# Side chain by side chain: a nanobody against a Lar family protein

The starting design is a 126-residue nanobody, and its target is a Lar family restriction alleviation protein from Ruminococcus, or possibly one domain of it.

Target: MKNCFYCGGRKVKYQRDAELRVTVKCEKCGSEVSTPYMTEDSARGYWNMKQASLEHAAKRSRKAAAS

Starting nanobody: QVQLQESGGGLVQAGGSLTLSCAVSGLTLSNYDYGWFRQAPGKEREFVAAIFKNGGLTYYTDSVKGRFTISRDNAKNTVFLQMNSLKPEDTAVYYCAAETVRRDSRGRVHYTFDYWGQGTQVTVSS

In silico complex, binder last:
């Protein structure tokens, strides 16, 4: 599991409720990604890709600011 | 007003191919992440594929990996799902969805699929 992009938190949890709502949530800052209709494995992979997508955007911003 | 409209569904024989389209209005396509989902008769809706706005990233459920490709064309404001090597178990109504982001009153960030199309039927005969 990738760390939370927003706070760097390493504890990320998968949750499922009775309405089949599925989320992956950072336990440190509470940021969450709804992963509806995903298996646990798919929800974890989706979380990882979301963090990677956010890191790509941030990397471009840091590079622009440094120049 | 945001609208997502799927098209391209139909009847196809096993081993065949189809391309689904999701025409998006009310959103600039490049600013959002999108997913395809499907629901077979008598079954729960399930995730199929996602495309992310940054890094050219995609993600697929295991049952479609290597056979399906999600893509986007920002000039056409359209998301696509290319389906190859179709099997009878791919028979379903296919939905596209757009993911949005919000912050709550405590500053926590929430990503949810808030916009959904009405679906397009794909039927794969043996």
């Amino acid at each position: 599991m990738k760390n939370c992009f927003y706070c760097g938190g390493r504890k990320v949890k998968y949750q499922r409720d009775a309405e089949l709502r599925v989320t992956v949530k950072c336990e440190k800052c509470g940021s969450e990604v709804s992963t509806p209709y995903m298996t646990e494995d798919s929800a974890r992979g989706y979380w990882n890709m979301k963090q990677a997508s956010l890191e790509h955007a941030a990397k471009r911003s840091r590079k622009a600011a440094a120049s | 007003q945001v609208q997502l409209q799927e098209s391209g569904g139909g009847l196809v024989q096993a081993g065949g191919s189809l391309t689904l389209s999701c025409a998006v209005s009310g959103l600039t396509l490049s600013n959002y992440d999108y997913g395809w989902f499907r629901q077979a008769p008598g079954k729960e809706r399930e995730f199929v594929a996602a495309i992310f706005k940054n890094g050219g990233l995609t993600y697929y459920t295991d049952s479609v990996k290597g056979r399906f490709t999600i893509s986007r064309d920002n000039a056409k404001n359209t998301v696509f799902l290319q389906m190859n090597s179709l099997k009878p178990e791919d028979t379903a109504v296919y939905y596209c969805a757009a993911e949005t982001v919000r912050r709550d009153s405590r500053g926590r960030v929430h990503y949810t699929f808030d916009y959904w199309g009405q679906g397009t039927q794909v039927t794969v005969s043996s």

Nothing here has been made or measured, so all structures and binding effects are predictions. Numbering runs sequentially along each chain rather than following an antibody scheme.

The nanobody's CDR2 loop lies against a target helix, with F52, L57 and Y59 covering the stretch from target S42 to S53. In CDR3, V109 and Y111 pair backbones with a target strand at E32 and S34. Binder D33 and E99 both form salt bridges with target K50, while framework residues gather around the target's P36, Y37 and M38.

Each step applies one or more swaps to the running best, initially this design.

## G55S + L57R + Y59K + E99D

What happens when CDR2 takes a serine and two positive charges, and a CDR3 acid is shortened?

Prediction: a large loss. The variant has no reliable pose, so its contacts are unknown. Binder L57 and Y59 both cover target M49, which may suit charged replacements poorly, and D99 has less reach toward target K50.

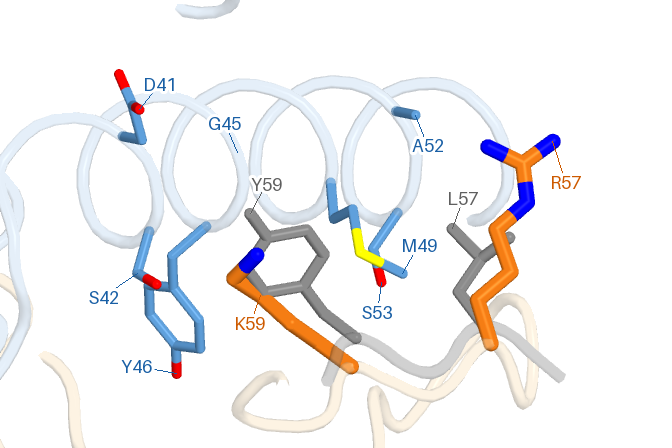
Y59K and L57R near target Y46, M49 and S53, with old side chains gray, new ones orange and target residues blue. The close-ups each come from a single predicted structure, whose polar contacts are dashed; a bond that most other predictions lack is treated as absent in the text.

## F52W + L57V + E99F + Y111R

How does the interface take a reshuffle of size and charge across both loops?

Prediction: the modelled interaction gets much weaker. Again, no pose can be trusted. The swaps remove an acid beside target K50 and introduce a positive charge nearby, a plausible but unisolated cause.

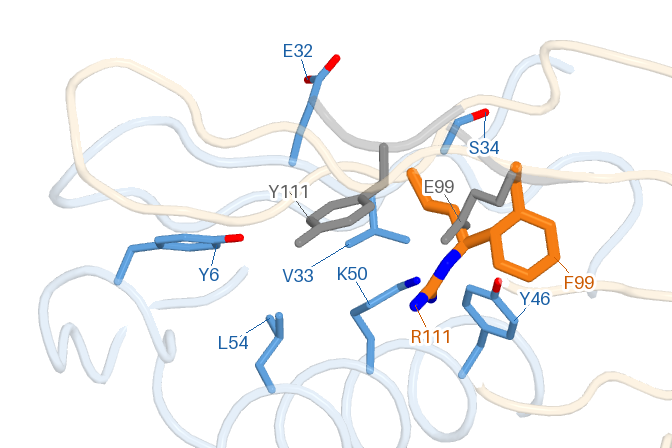
Y111R and E99F near target Y6, Y46 and K50, with the variant overlaid on the earlier design's pose.

## Y34F + F52M + N54D + V109P

What about trimming a CDR1 hydroxyl while adding methionine, aspartate and proline?

Prediction: a much weaker binder is expected. Position 34 of the binder makes no steady contact either way. M52 touches the same helix residues as F52, D54 forms a salt bridge with target R60, and P109 still pairs with target E32. Binder T112 and R108 each lose a contact, but that hardly explains so large a drop.

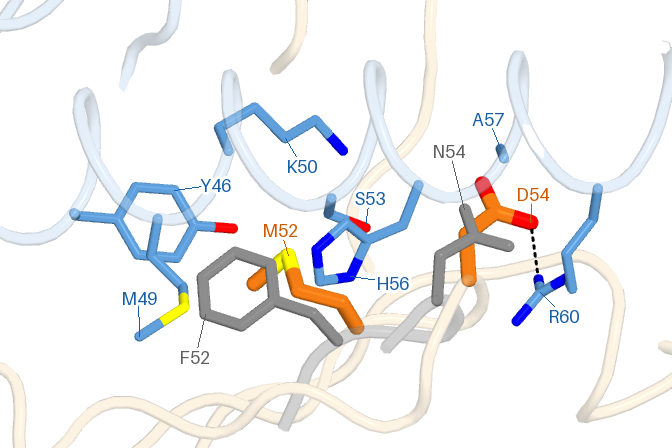
N54D and F52M beside target Y46, M49, S53 and R60.

## N54D

What does the CDR2 aspartate do alone?

Prediction: essentially no change. Hydrogen bonds to target S53 and R60 give way to a salt bridge with R60, while the backbone bond to S53 stays. The trade appears even, and the start remains the running best.

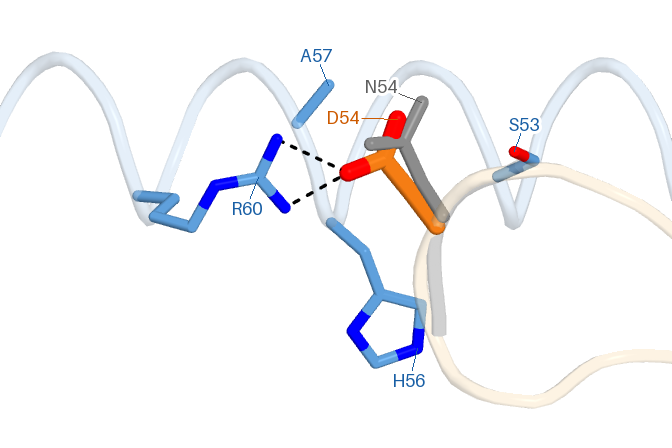
N54D beside target S53, A57 and R60.

## Y111R

Can arginine stand in for this CDR3 tyrosine?

Prediction: the modelled interaction gets weaker. Y111 nestles among target Y6, V33, K50 and L54. Arginine preserves the strand pairing and the hydrogen bond to Y6, but stops packing against Y6 and L54 and brings its charge close to K50. Poorer packing and repulsion probably both contribute.

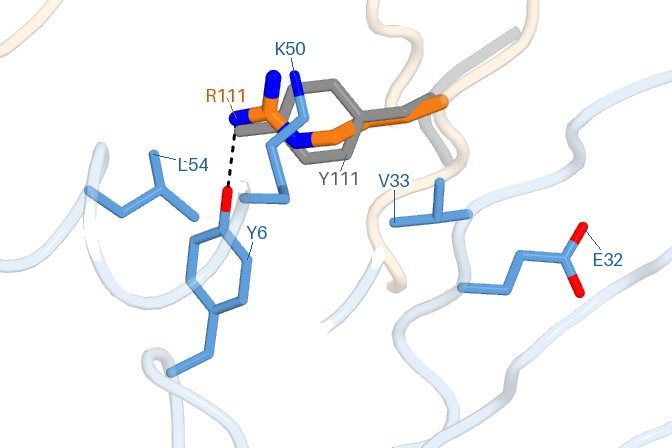
Y111R among target Y6, V33, K50 and L54.

## F52Y + L57V + Y59H + Y111W

What if three rings are exchanged for other rings, and a leucine shrinks?

Prediction: a loss. Binder Y52 and V57 touch only target S53, and H59 lets go of target Y46, so coverage of the helix thins. W111 stays well packed but lacks the hydrogen bond to target Y6. Any of these could be responsible.

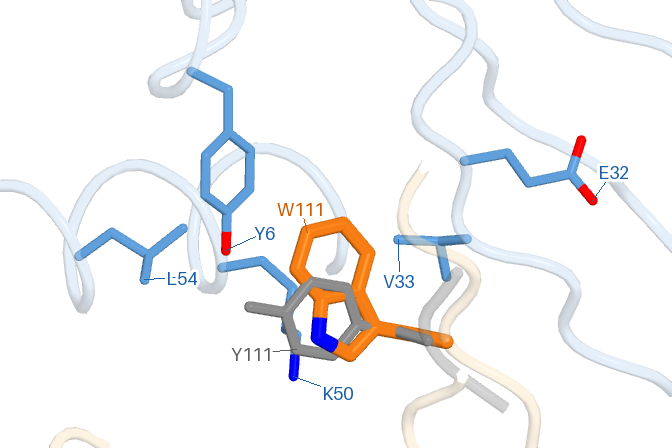
Y111W among target Y6, E32, V33, K50 and L54.

## H110Y

How does tyrosine compare with histidine on the paired CDR3 strand?

Prediction: this is expected to be a stronger binder. H110 both packs against target E32 and hydrogen-bonds to it, whereas Y110 only packs. A larger ring may cover the glutamate's carbon chain better, though the contacts don't establish that. H110Y joins the running best.

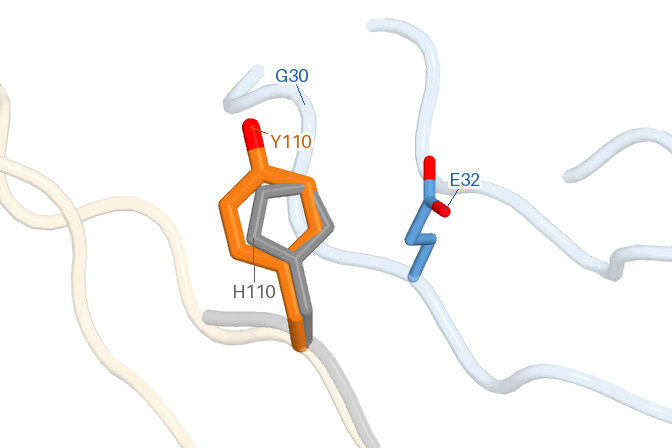
H110Y beside target G30 and E32.

## L57W + V109I + Y110E + Y111N

What if two hydrophobic residues grow while two CDR3 tyrosines become smaller polar residues?

Prediction: binding weakens in the model. W57 extends to target H56 and I109 still meets target Y6. However, E110 hardly reaches target E32, a fellow acid, and N111 loses target Y6 and L54. The missing rings are likely suspects.

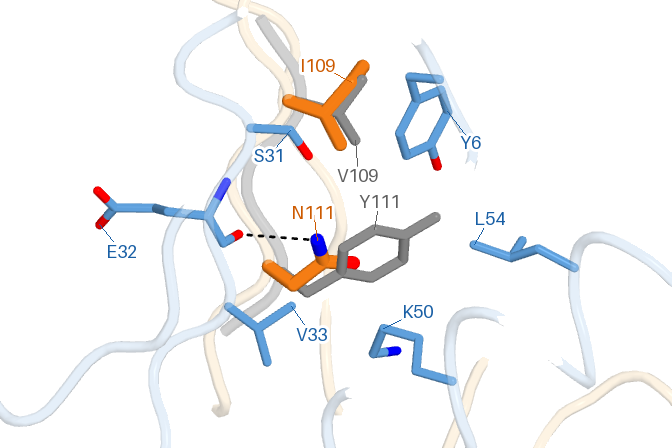
Y111N and V109I near target Y6, E32, V33 and K50.

## V109P

Does proline suit the beginning of the strand pairing?

Prediction: a loss. P109 keeps contact with target Y6 and pairs with E32, but the backbone hydrogen bond to target S31 disappears, and binder T112 leaves target S34. Proline has no backbone NH and restricts the chain's shape, either of which could matter here.

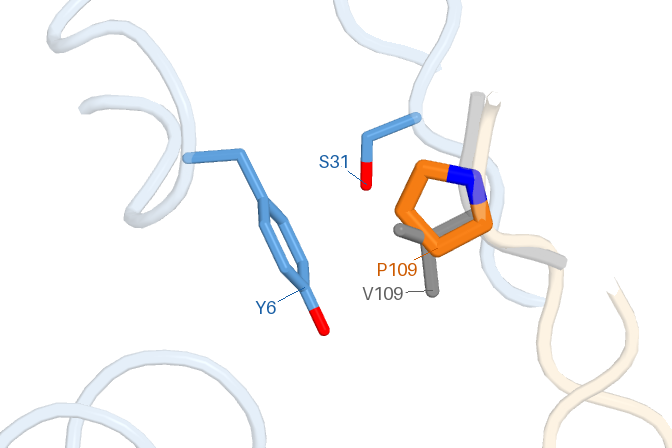
V109P beside target Y6 and S31.

## E99L

What happens when a CDR3 glutamate becomes a hydrocarbon of similar size?

Prediction: a far weaker binder is expected. Leucine touches target Y46 and K50, but can form neither glutamate's hydrogen bond to the first nor its salt bridge with the second. Packing alone seems a poor substitute for those polar contacts.

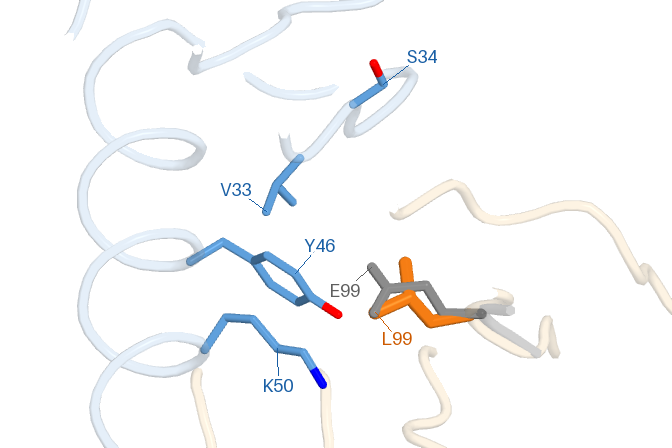
E99L beside target Y46 and K50.

## N54H

How does histidine fare at this CDR2 position?

Prediction: about level. It keeps the backbone bond to target S53 and rests against S53 and A57, while dropping asparagine's other hydrogen bonds to target S53 and R60. Those apparently contribute little. The running best keeps N54.

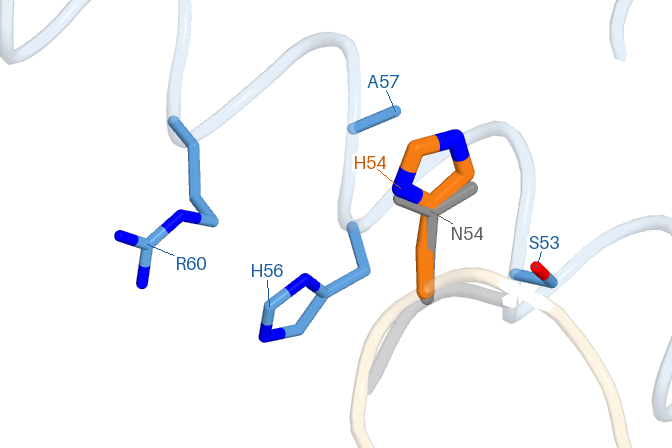
N54H near target S53, A57 and R60.

## Y110W

Does a still larger ring make a difference over the target strand?

Prediction: the modelled interaction holds steady. Tryptophan lies against target E32 just as tyrosine does, and its extra surface finds no new partner. Y110 stays.

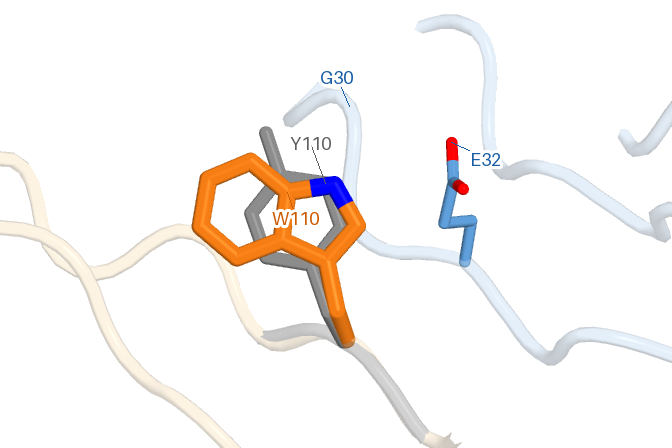
Y110W beside target G30 and E32.

## F52M + N54D + V109P + Y110H

What if methionine, aspartate and proline return, with histidine restored at 110?

Prediction: a large loss. M52 retains its helix contacts and D54 bridges to target R60, but binder Y111 no longer packs against target Y6. The set includes the unfavorable V109P and undoes H110Y, so methionine's share is unknown.

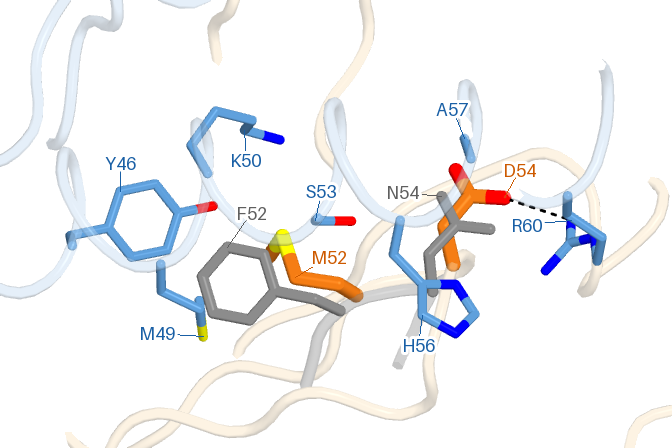
F52M and N54D near target Y46, M49, S53 and R60.

## F52L + N54L + G55S + Y111L

How do three leucines and a CDR2 serine fare?

Prediction: the modelled interaction gets far weaker. Binder L52 loses target Y46 and S53, and binder L54 holds only target A57. L111 keeps the strand pairing but packs against target V33 alone. A new hydrogen bond from S55 to target S53 apparently cannot offset so much lost contact.

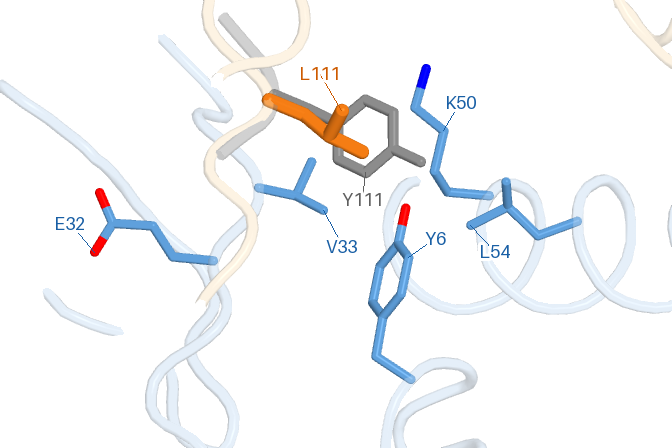
Y111L among target Y6, V33, K50 and L54.

## F52M + V109P + Y110H + T112S

What if the methionine, proline and histidine come with a smaller residue at 112?

Prediction: a much weaker binder is expected. This time M52 misses target Y46 and K50, and S112 trades packing on target S34 for a hydrogen bond to target R21. With P109 and H110 also present, the serine cannot be judged separately.

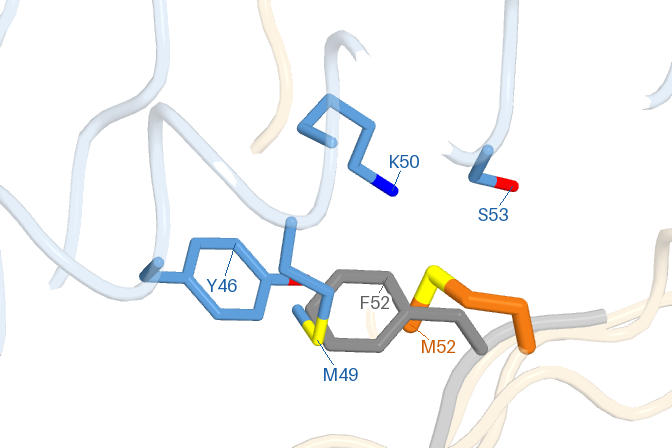
F52M beside target Y46, M49, K50 and S53.

## D33E + T58R + Y59H + E99L

What follows from lengthening the CDR1 acid, removing the CDR3 one and changing two CDR2 residues?

Prediction: a loss, though milder than for E99L alone. Binder E33 keeps the salt bridge with target K50 and adds packing, while H59 hydrogen-bonds to target S42. R58 only grazes target M49, as threonine does, and L99 scarcely meets target Y46. The new contacts may partly compensate for the missing glutamate.

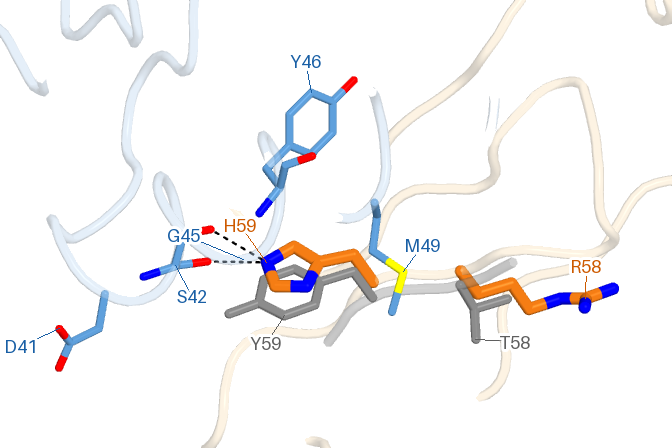
Y59H and T58R near target S42, G45, Y46 and M49.

## F52L

Taken alone, can leucine replace the CDR2 phenylalanine?

Prediction: the modelled interaction gets weaker. Leucine still touches target Y46, M49 and S53 but no longer reaches K50, and nearby binder N54 loses a hydrogen bond to target S53. The broad, flat ring probably fits this helix face more fully.

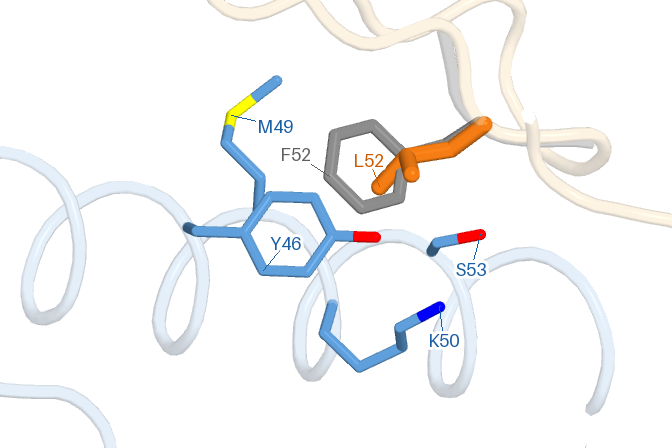
F52L against target Y46, M49, K50 and S53.

## G55E + R108N + Y110F + Y111V

What does a CDR2 glutamate do alongside three smaller CDR3 residues?

Prediction: a large loss. E55 hydrogen-bonds to target H56, N108 bonds to the backbone of target C29, and F110 still covers target E32. V111 keeps its backbone pairing but gives up target Y6, K50 and L54, making it the likeliest cause, though it is not tested alone.

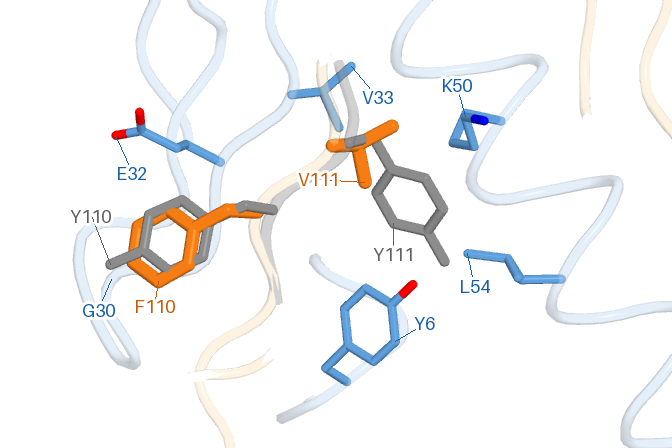
Y111V and Y110F near target Y6, E32, V33 and K50.

## G55S + L57Y + Y59I + R108P

What if CDR2 takes serine, tyrosine and isoleucine, with proline replacing a CDR3 arginine?

Prediction: a gain. Where glycine merely brushes target H56, S55 packs against it and hydrogen-bonds to target S53. Y57 keeps leucine's contacts with target M49, A52 and S53 and adds H56. Meanwhile I59 holds only target G45 and Y46, P108 holds only target G30, and binder N54 loses its bonds to target S53.

Better coverage around target H56 may outweigh those losses, but no swap can take individual credit. S55 and a ring at 57 also appear separately in variants predicted to be weaker. All four swaps enter the running best.

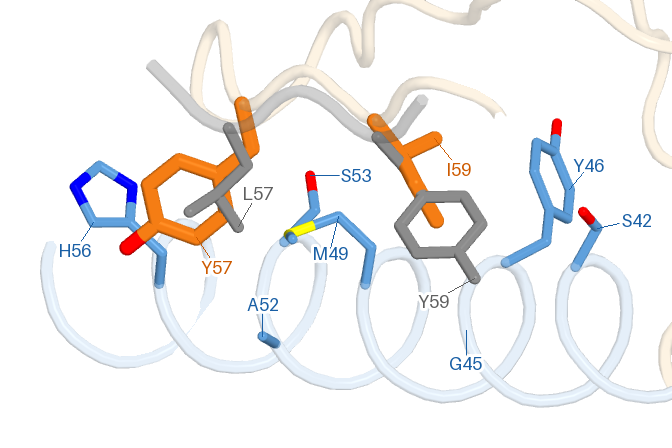
L57Y and Y59I along target G45, Y46, M49, S53 and H56.

## The resulting design

The best design overall carries G55S + L57Y + Y59I + R108P + H110Y. It is expected to bind more strongly than the start, with moderate confidence in the modelled interface.

Final nanobody: QVQLQESGGGLVQAGGSLTLSCAVSGLTLSNYDYGWFRQAPGKEREFVAAIFKNSGYTIYTDSVKGRFTISRDNAKNTVFLQMNSLKPEDTAVYYCAAETVRRDSRGPVYYTFDYWGQGTQVTVSS

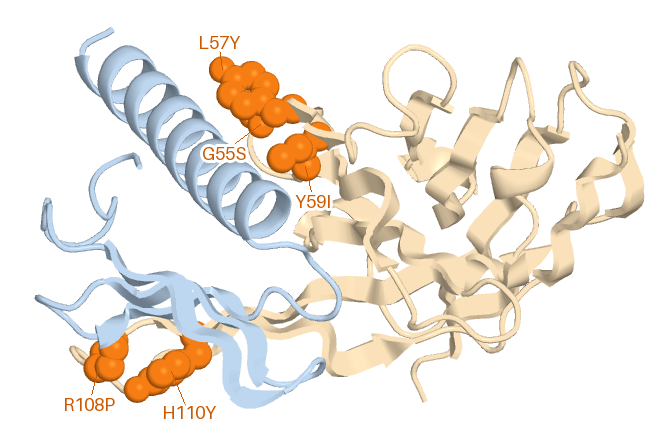
The whole final complex, with the target pale blue, the binder pale orange and side chains that differ from the start as orange spheres.

## What this target wants

The predictions favor keeping three binder anchors: E99 as an acid that reaches target Y46 and K50, F52 as a ring against the helix, and Y111 among target Y6, V33 and K50. Binder D33 and the framework contacts near target Y37 persist in the final design, though neither is tested alone.

Along the target strand, the models prefer valine to proline at binder position 109, and tyrosine or tryptophan to histidine at 110. Position 54 accepts asparagine, aspartate or histidine. S55, Y57, I59 and P108 are favored as a group.

The predictions argue against a hydrophobic replacement for E99, a positive charge at 111 beside target K50, and smaller side chains at 52 or 111. They also give little reason to chase an extra hydrogen bond or salt bridge at the expense of those anchors.